# Side-chain chemistry of a minibinder against ribosomal protein L22

A surface that mixes hydrophobic side chains, charged groups and exposed loop backbone asks a binder to cover nonpolar atoms without depriving polar ones of partners. This was the problem posed by 50S ribosomal protein L22 from the TACK group of archaea.

Target sequence: MRKVLRDLLRRSGLNLGDPKILEELVIETHLTKPQLETLLVEFATASLGLRLSTEKKARLRGVSKGAYSRTKRQAMDNIRKSVYTILLLRFLGIMSDENIASIMEAAKLIAEGRLSDAMLLLRSVTLCDITKR

Starting minibinder, 75 residues: SISEEDESEEERIIRLERENPNPASRLLRSLSAEEKKQAFMLYIFDGGYGLEGDGDDGFHKVFAKYAAKVAAANQ

All structures and binding outcomes here were predicted by computation, and none was measured. Each mutant was made from, and compared with, the best design up to that point, called the parent.

## Helix 4, helix 1 and the long loop

Val62 to Thr, in binder helix 4, was predicted to be tolerated, and the parent was unchanged. Neither side chain had a steady target contact, which probably explained the indifference to a hydroxyl group.

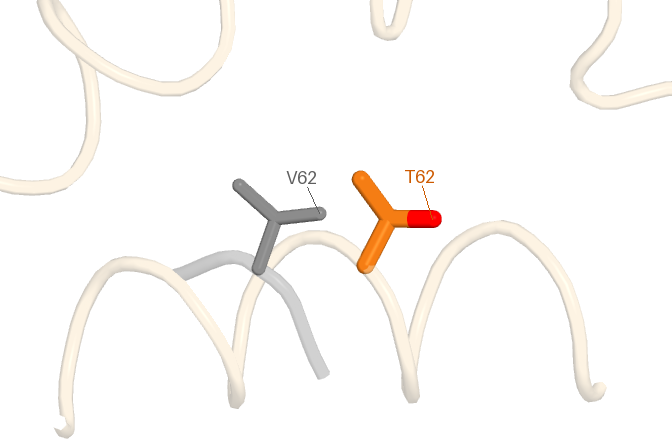
Val62 to Thr, with the old side chain gray and the new one orange; target residues, blue in close-ups, are too distant to appear. Throughout, dashed lines are the polar contacts of just the one model drawn; the discussion ignores those that don't recur across predictions.

Ile13 to Ala, in helix 1, was predicted to improve binding and was carried forward. Isoleucine had only grazed target Leu52, and alanine made no lasting contact. Removing bulk may have let the helix settle, but the contacts did not explain the gain.

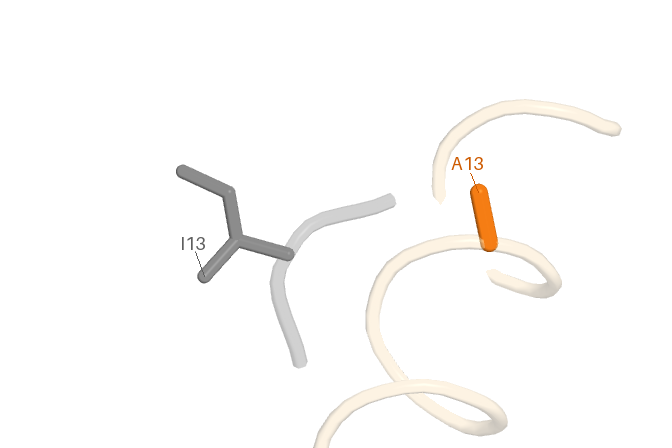
Ile13 to Ala, with the earlier binder overlaid on the new pose and no target residue near enough to draw.

Gly50 to Glu, in the long loop after helix 3, left predicted binding about the same and was not kept. Glycine had brushed target Arg73, whereas glutamate lay near the like charge of target Asp77, apparently at little net cost.

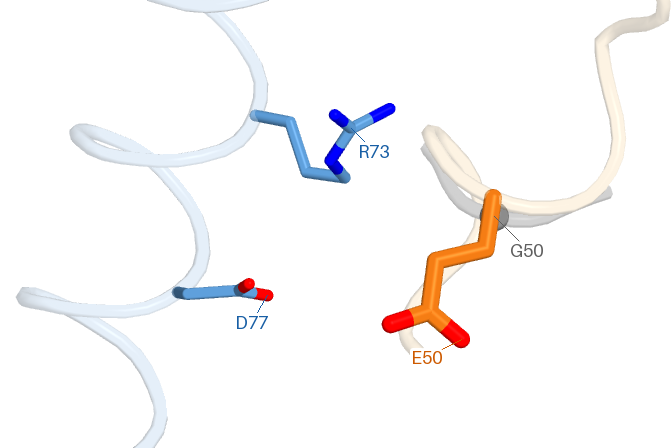
Gly50 to Glu, with target Arg73 and Asp77.

## Helix 2 and the target's Gly49 loop

Leu28 to Ile, in helix 2, made the design far more likely to bind, by the model, and this mutant became the parent. Both isomers rested against target Gly49. Elsewhere, binder Arg29 gained packing against target Leu48, and binder Tyr43 a hydrogen bond to target Lys72. Isoleucine branches nearer its backbone, a shape that may have seated the helix better against a residue with no side chain.

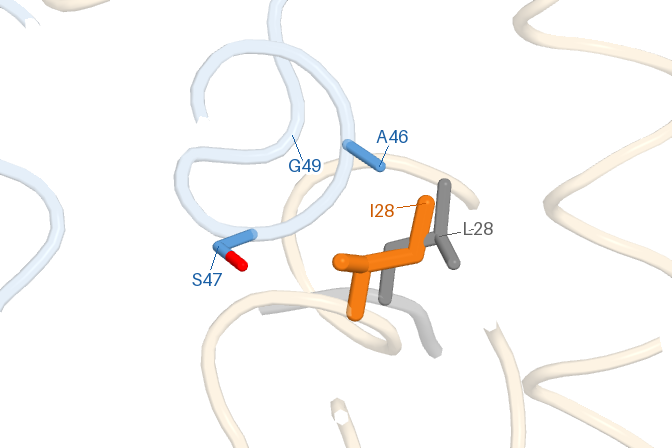
Leu28 to Ile, with target Ala46, Ser47 and Gly49.

Ile28 to Ser was predicted to be severely damaging. Serine gave up the packing against target Gly49 and only skimmed Ala46 and Ser47, while binder Arg29 lost its hydrogen bond to the Gly49 backbone. A small polar group probably could not supply the nonpolar shape that supported this region.

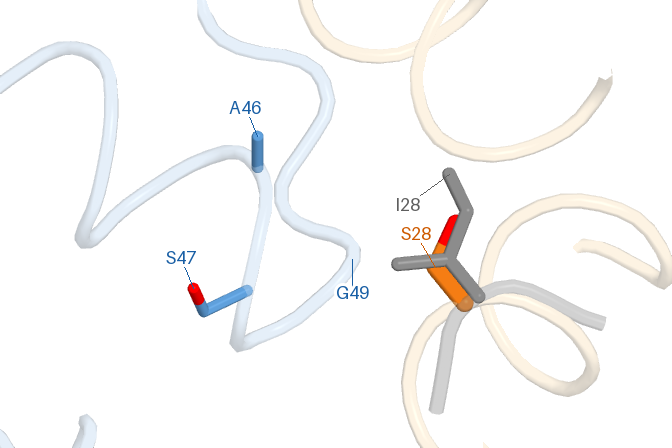
Ile28 to Ser, with target Ala46, Ser47 and Gly49.

## Helix 3 and its neighbours

Ser8 to Asn in the opening loop, Glu11 to Gln in helix 1, Phe40 to Leu in helix 3 and Phe63 to Asp in helix 4 were together predicted to impair binding greatly. In the parent, Phe40 had covered target Leu39, Glu42, Phe43 and Met76, Phe63 had met target Ala46, and Glu11 had formed a salt bridge with target Lys3. Ser8 had no stable partner. The mutant could not be placed reliably, so lost aromatic packing was only a plausible cause.

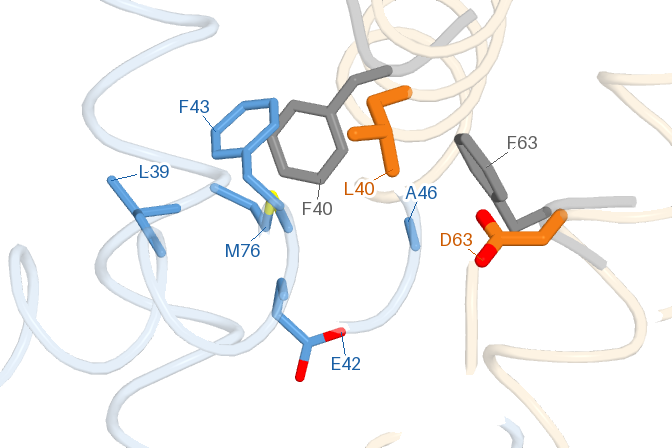
Phe40 to Leu and Phe63 to Asp, with target Leu39, Glu42, Phe43, Ala46 and Met76.

A mutant combining Arg18 to Leu in helix 1, Phe40 to His and Phe45 to Val in helix 3, and Asp56 to Glu in the long loop was less likely to bind, by the model. Leu18 replaced a like-charge approach to target Arg11 with packing, Val45 met target Tyr84 instead of Val83, and position 56 remained marginal. His40 hydrogen-bonded to target Ser47 but no longer reached Leu39, Glu42 or Met76. That retreat may have outweighed any gains, although no substitution was isolated.

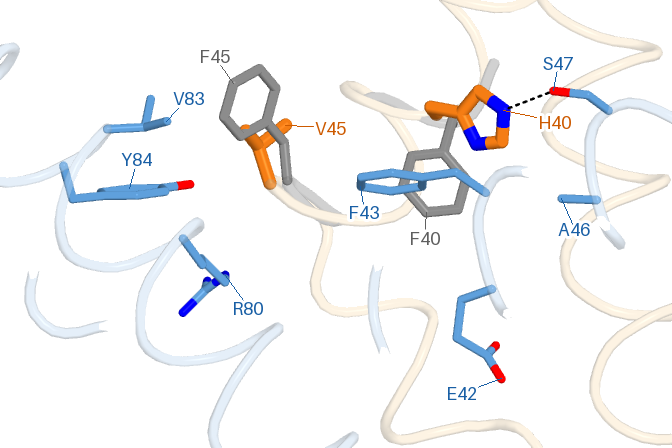
Phe40 to His and Phe45 to Val, with target Glu42, Phe43, Ala46, Ser47, Arg80, Val83 and Tyr84.

Ala33 to Leu, in helix 3, was predicted to be neutral and was not adopted. Leucine reached target Gly13 and Phe43 where alanine had no regular contact, so added packing alone did not ensure a benefit.

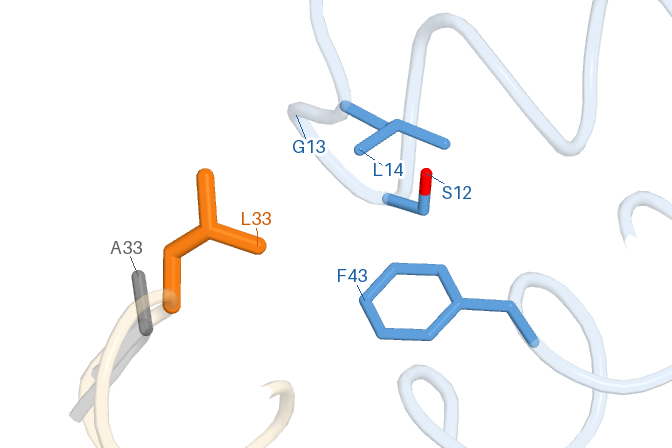
Ala33 to Leu, with target Ser12, Gly13, Leu14 and Phe43.

Lys37 to Arg, a turn further along, was predicted to be tolerated, and the parent stayed. Both residues lay against target Phe43, probably because each offered a long aliphatic stem beneath its positive charge.

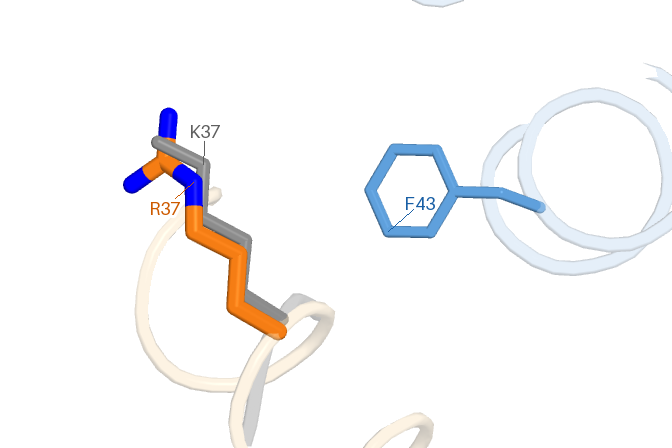
Lys37 to Arg, with target Phe43.

## The long loop and surrounding helices

Ser25 to Asn in helix 2 and Phe45 to Ile in helix 3, with Tyr49 to Val and Asp54 to Lys in the long loop, were predicted to be strongly damaging. Positions 25 and 45 kept their respective contacts with target Gly49 and Val83, and position 54 had little to lose. Tyr49, however, had lain across target Met76, Asp77 and Arg80 and hydrogen-bonded to Asp77. Valine kept none of this, making it the likeliest, though unproven, cause.

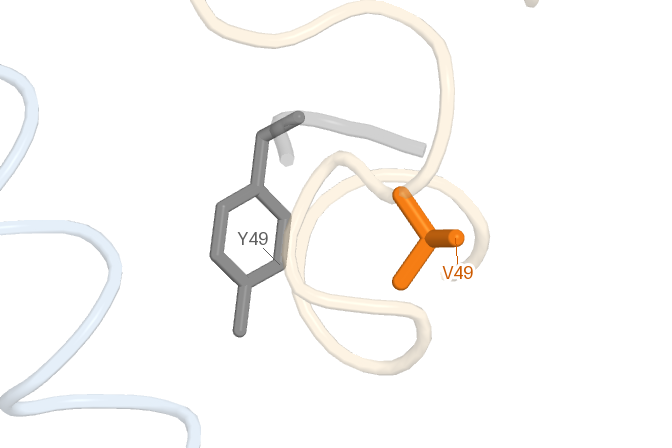
Tyr49 to Val, with the earlier binder overlaid on the new pose and no target residue near enough to draw.

Asn20 to Arg in the loop after helix 1, Ile28 to His and Arg29 to Phe in helix 2, and Ile44 to Asp in helix 3 made binding far less likely, by the model. No trustworthy arrangement of the complex emerged. Asn20 had lacked a steady contact, but Ile28 had rested on target Gly49, Arg29 had hydrogen-bonded to the target backbone at Leu48 and Gly49, and Ile44 had packed against target Met76, Ile79 and Arg80. A phenyl ring cannot donate those bonds and aspartate suits nonpolar surroundings poorly, so several losses may have combined.

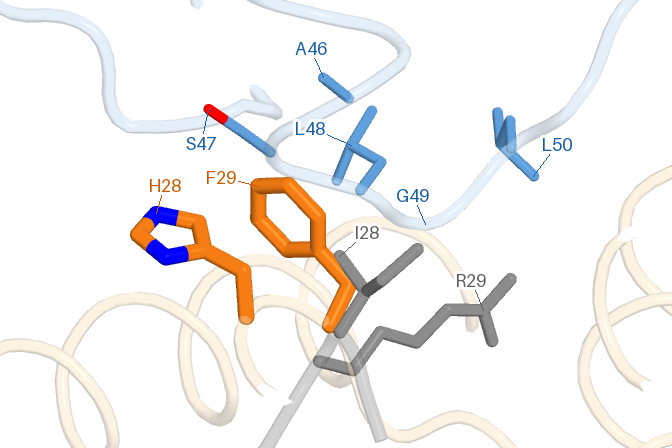
Arg29 to Phe and Ile28 to His, with target Ala46 through Leu50.

Asn22 to Gln just before helix 2, Ser25 to Asn within it, Tyr49 to Leu in the long loop and Phe59 to Ser in helix 4 were predicted to impair binding. Gln22 added a hydrogen bond to target Arg51, Asn25 held on to target Gly49, and Ser59 exchanged packing against target Ala46 for a hydrogen bond to Lys57. Leu49 merely brushed target Arg73. The new bonds apparently did not compensate, and loss of the tyrosine was again a suspect.

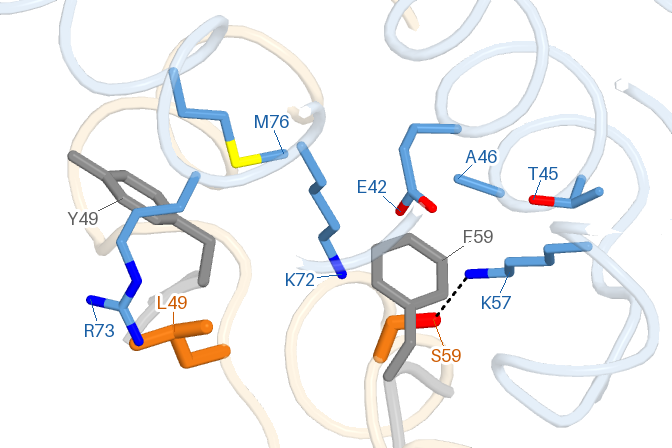
Phe59 to Ser and Tyr49 to Leu, with target Glu42, Thr45, Ala46, Lys57, Lys72, Arg73 and Met76.

Phe63 to Trp, in helix 4, was predicted to be highly damaging. Either ring contacted target Ala46, but binder Tyr43 lost its hydrogen bond to target Lys72, and binder Tyr49 its packing against target Arg80. The larger indole may have displaced neighbouring parts of the binder.

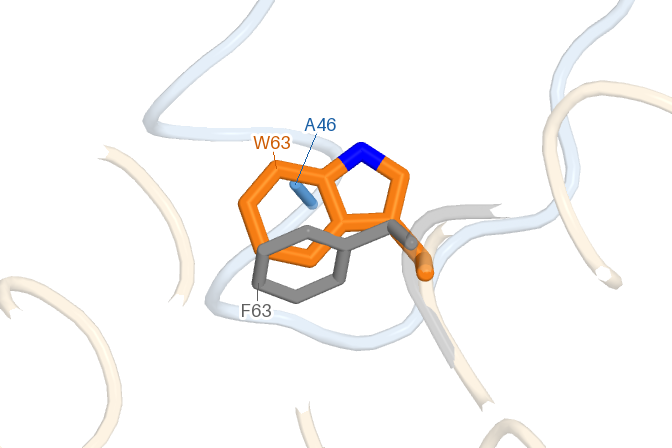
Phe63 to Trp, with target Ala46.

Phe45 to Leu in helix 3 and Gly50 to Glu in the long loop, with Phe59 to Ala and His60 to Phe in helix 4, were predicted to be advantageous, and all four entered the parent. Leu45 retained target Val83 and made a backbone hydrogen bond to Arg80. Glu50 now formed a salt bridge with target Arg73, though still near Asp77. Phe60 covered target Gly49 as well as Arg51, while Ala59 relinquished target Ala46. Credit could not be divided, and Glu50 alone had been neutral in an earlier parent.

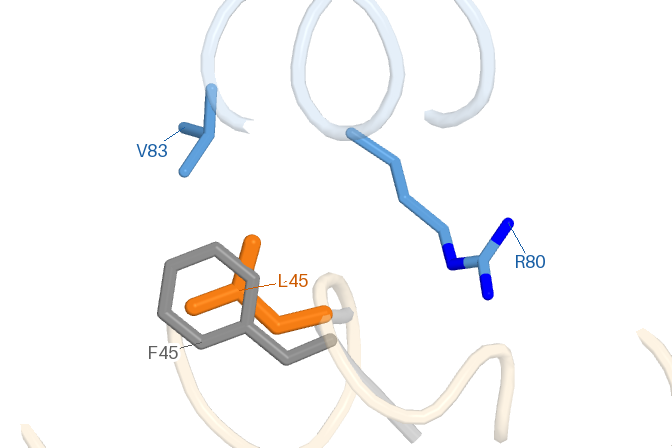
Phe45 to Leu, with target Arg80 and Val83.

## The contact faces of helices 3 and 1

Ile44 to Glu, in helix 3, was predicted to impair binding. Glutamate still lay against target Met76 and Ile79 and added a hydrogen bond to the Arg80 backbone, but binder Tyr43 lost contact with target Met76. Stripping water from a carboxylate in this nonpolar patch probably cost more than the bond returned.

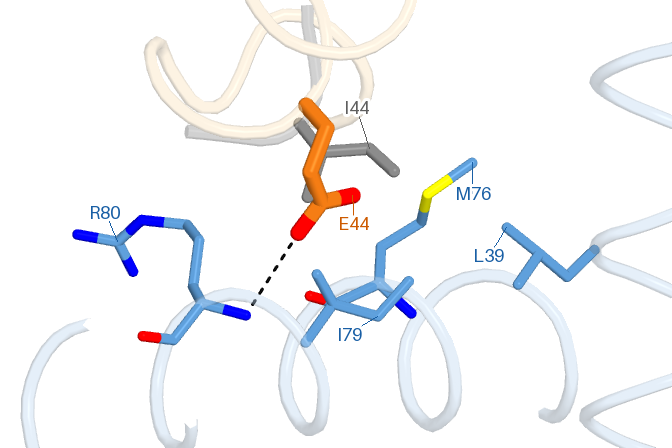
Ile44 to Glu, with target Leu39, Met76, Ile79 and Arg80.

Ala13 to Val, in helix 1, made no appreciable difference to predicted binding, so alanine stayed. In this parent alanine packed against target Lys56, and valine did likewise, suggesting room for a modest increase in size.

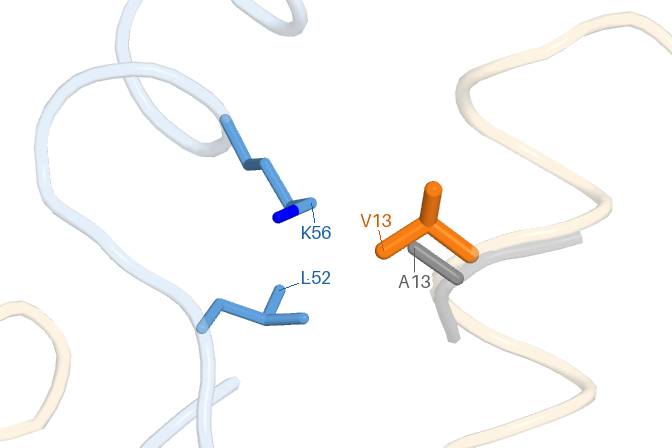
Ala13 to Val, with target Leu52 and Lys56.

Ala13 to Gln and Ile14 to Leu in helix 1, Ile28 to Met in helix 2 and Phe40 to Ile in helix 3 left the design much less likely to bind, by the model. Gln13 scarcely reached target Lys56, Leu14 shifted from target Leu8 and Leu60 to Leu50 and Leu52, and binder Glu9 lost its salt bridge with target Arg59. Met28 kept target Gly49, while Ile40 kept target Phe43 but lost Leu39, Glu42 and Met76. Hydrophobicity without matching shape seemed insufficient, although no single substitution could be blamed.

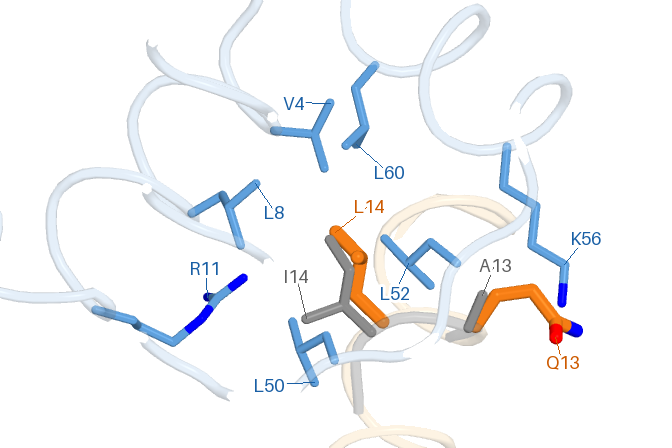
Ile14 to Leu and Ala13 to Gln, with target Val4, Leu8, Arg11, Leu50, Leu52, Lys56 and Leu60.

## The interface as a whole

The best design of the series carried Ala13, Ile28, Leu45, Glu50, Ala59 and Phe60. It was predicted to be far more likely to bind than the starting design, and its interface was modelled with confidence.

Final sequence: SISEEDESEEERAIRLERENPNPASRLIRSLSAEEKKQAFMLYILDGGYELEGDGDDGAFKVFAKYAAKVAAANQ

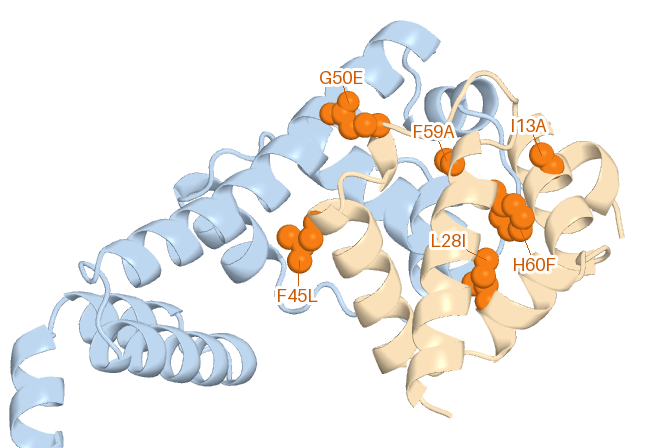
The final complex, with the target pale blue, the binder pale orange and side chains that differ from the start as orange spheres.

The predictions favored a closely fitted nonpolar centre. Single substitutions gave the clearest evidence: isoleucine at binder position 28 against target Gly49, isoleucine over glutamate at 44 against target Met76 and Ile79, and phenylalanine over tryptophan at 63 against target Ala46. A small residue, alanine or valine, suited position 13. Combined mutants suggested, less firmly, keeping binder Phe40 across target Leu39, Phe43 and Met76, keeping binder Tyr49 beside target Asp77, and taking binder Leu45, Glu50, Ala59 and Phe60 as a set.

Around that centre, the favored design offered hydrogen bonds from Ser25, Arg29 and Lys36 to the target backbone between Ser47 and Gly49, and glutamates to target Arg51, Arg59, Lys72 and Arg73, although most of these pairings were never tested singly. The predictions argued against a small polar residue at binder position 28, an acid at 44, a larger ring at 63 and, more tentatively, replacing the aromatic residues at 40 and 49.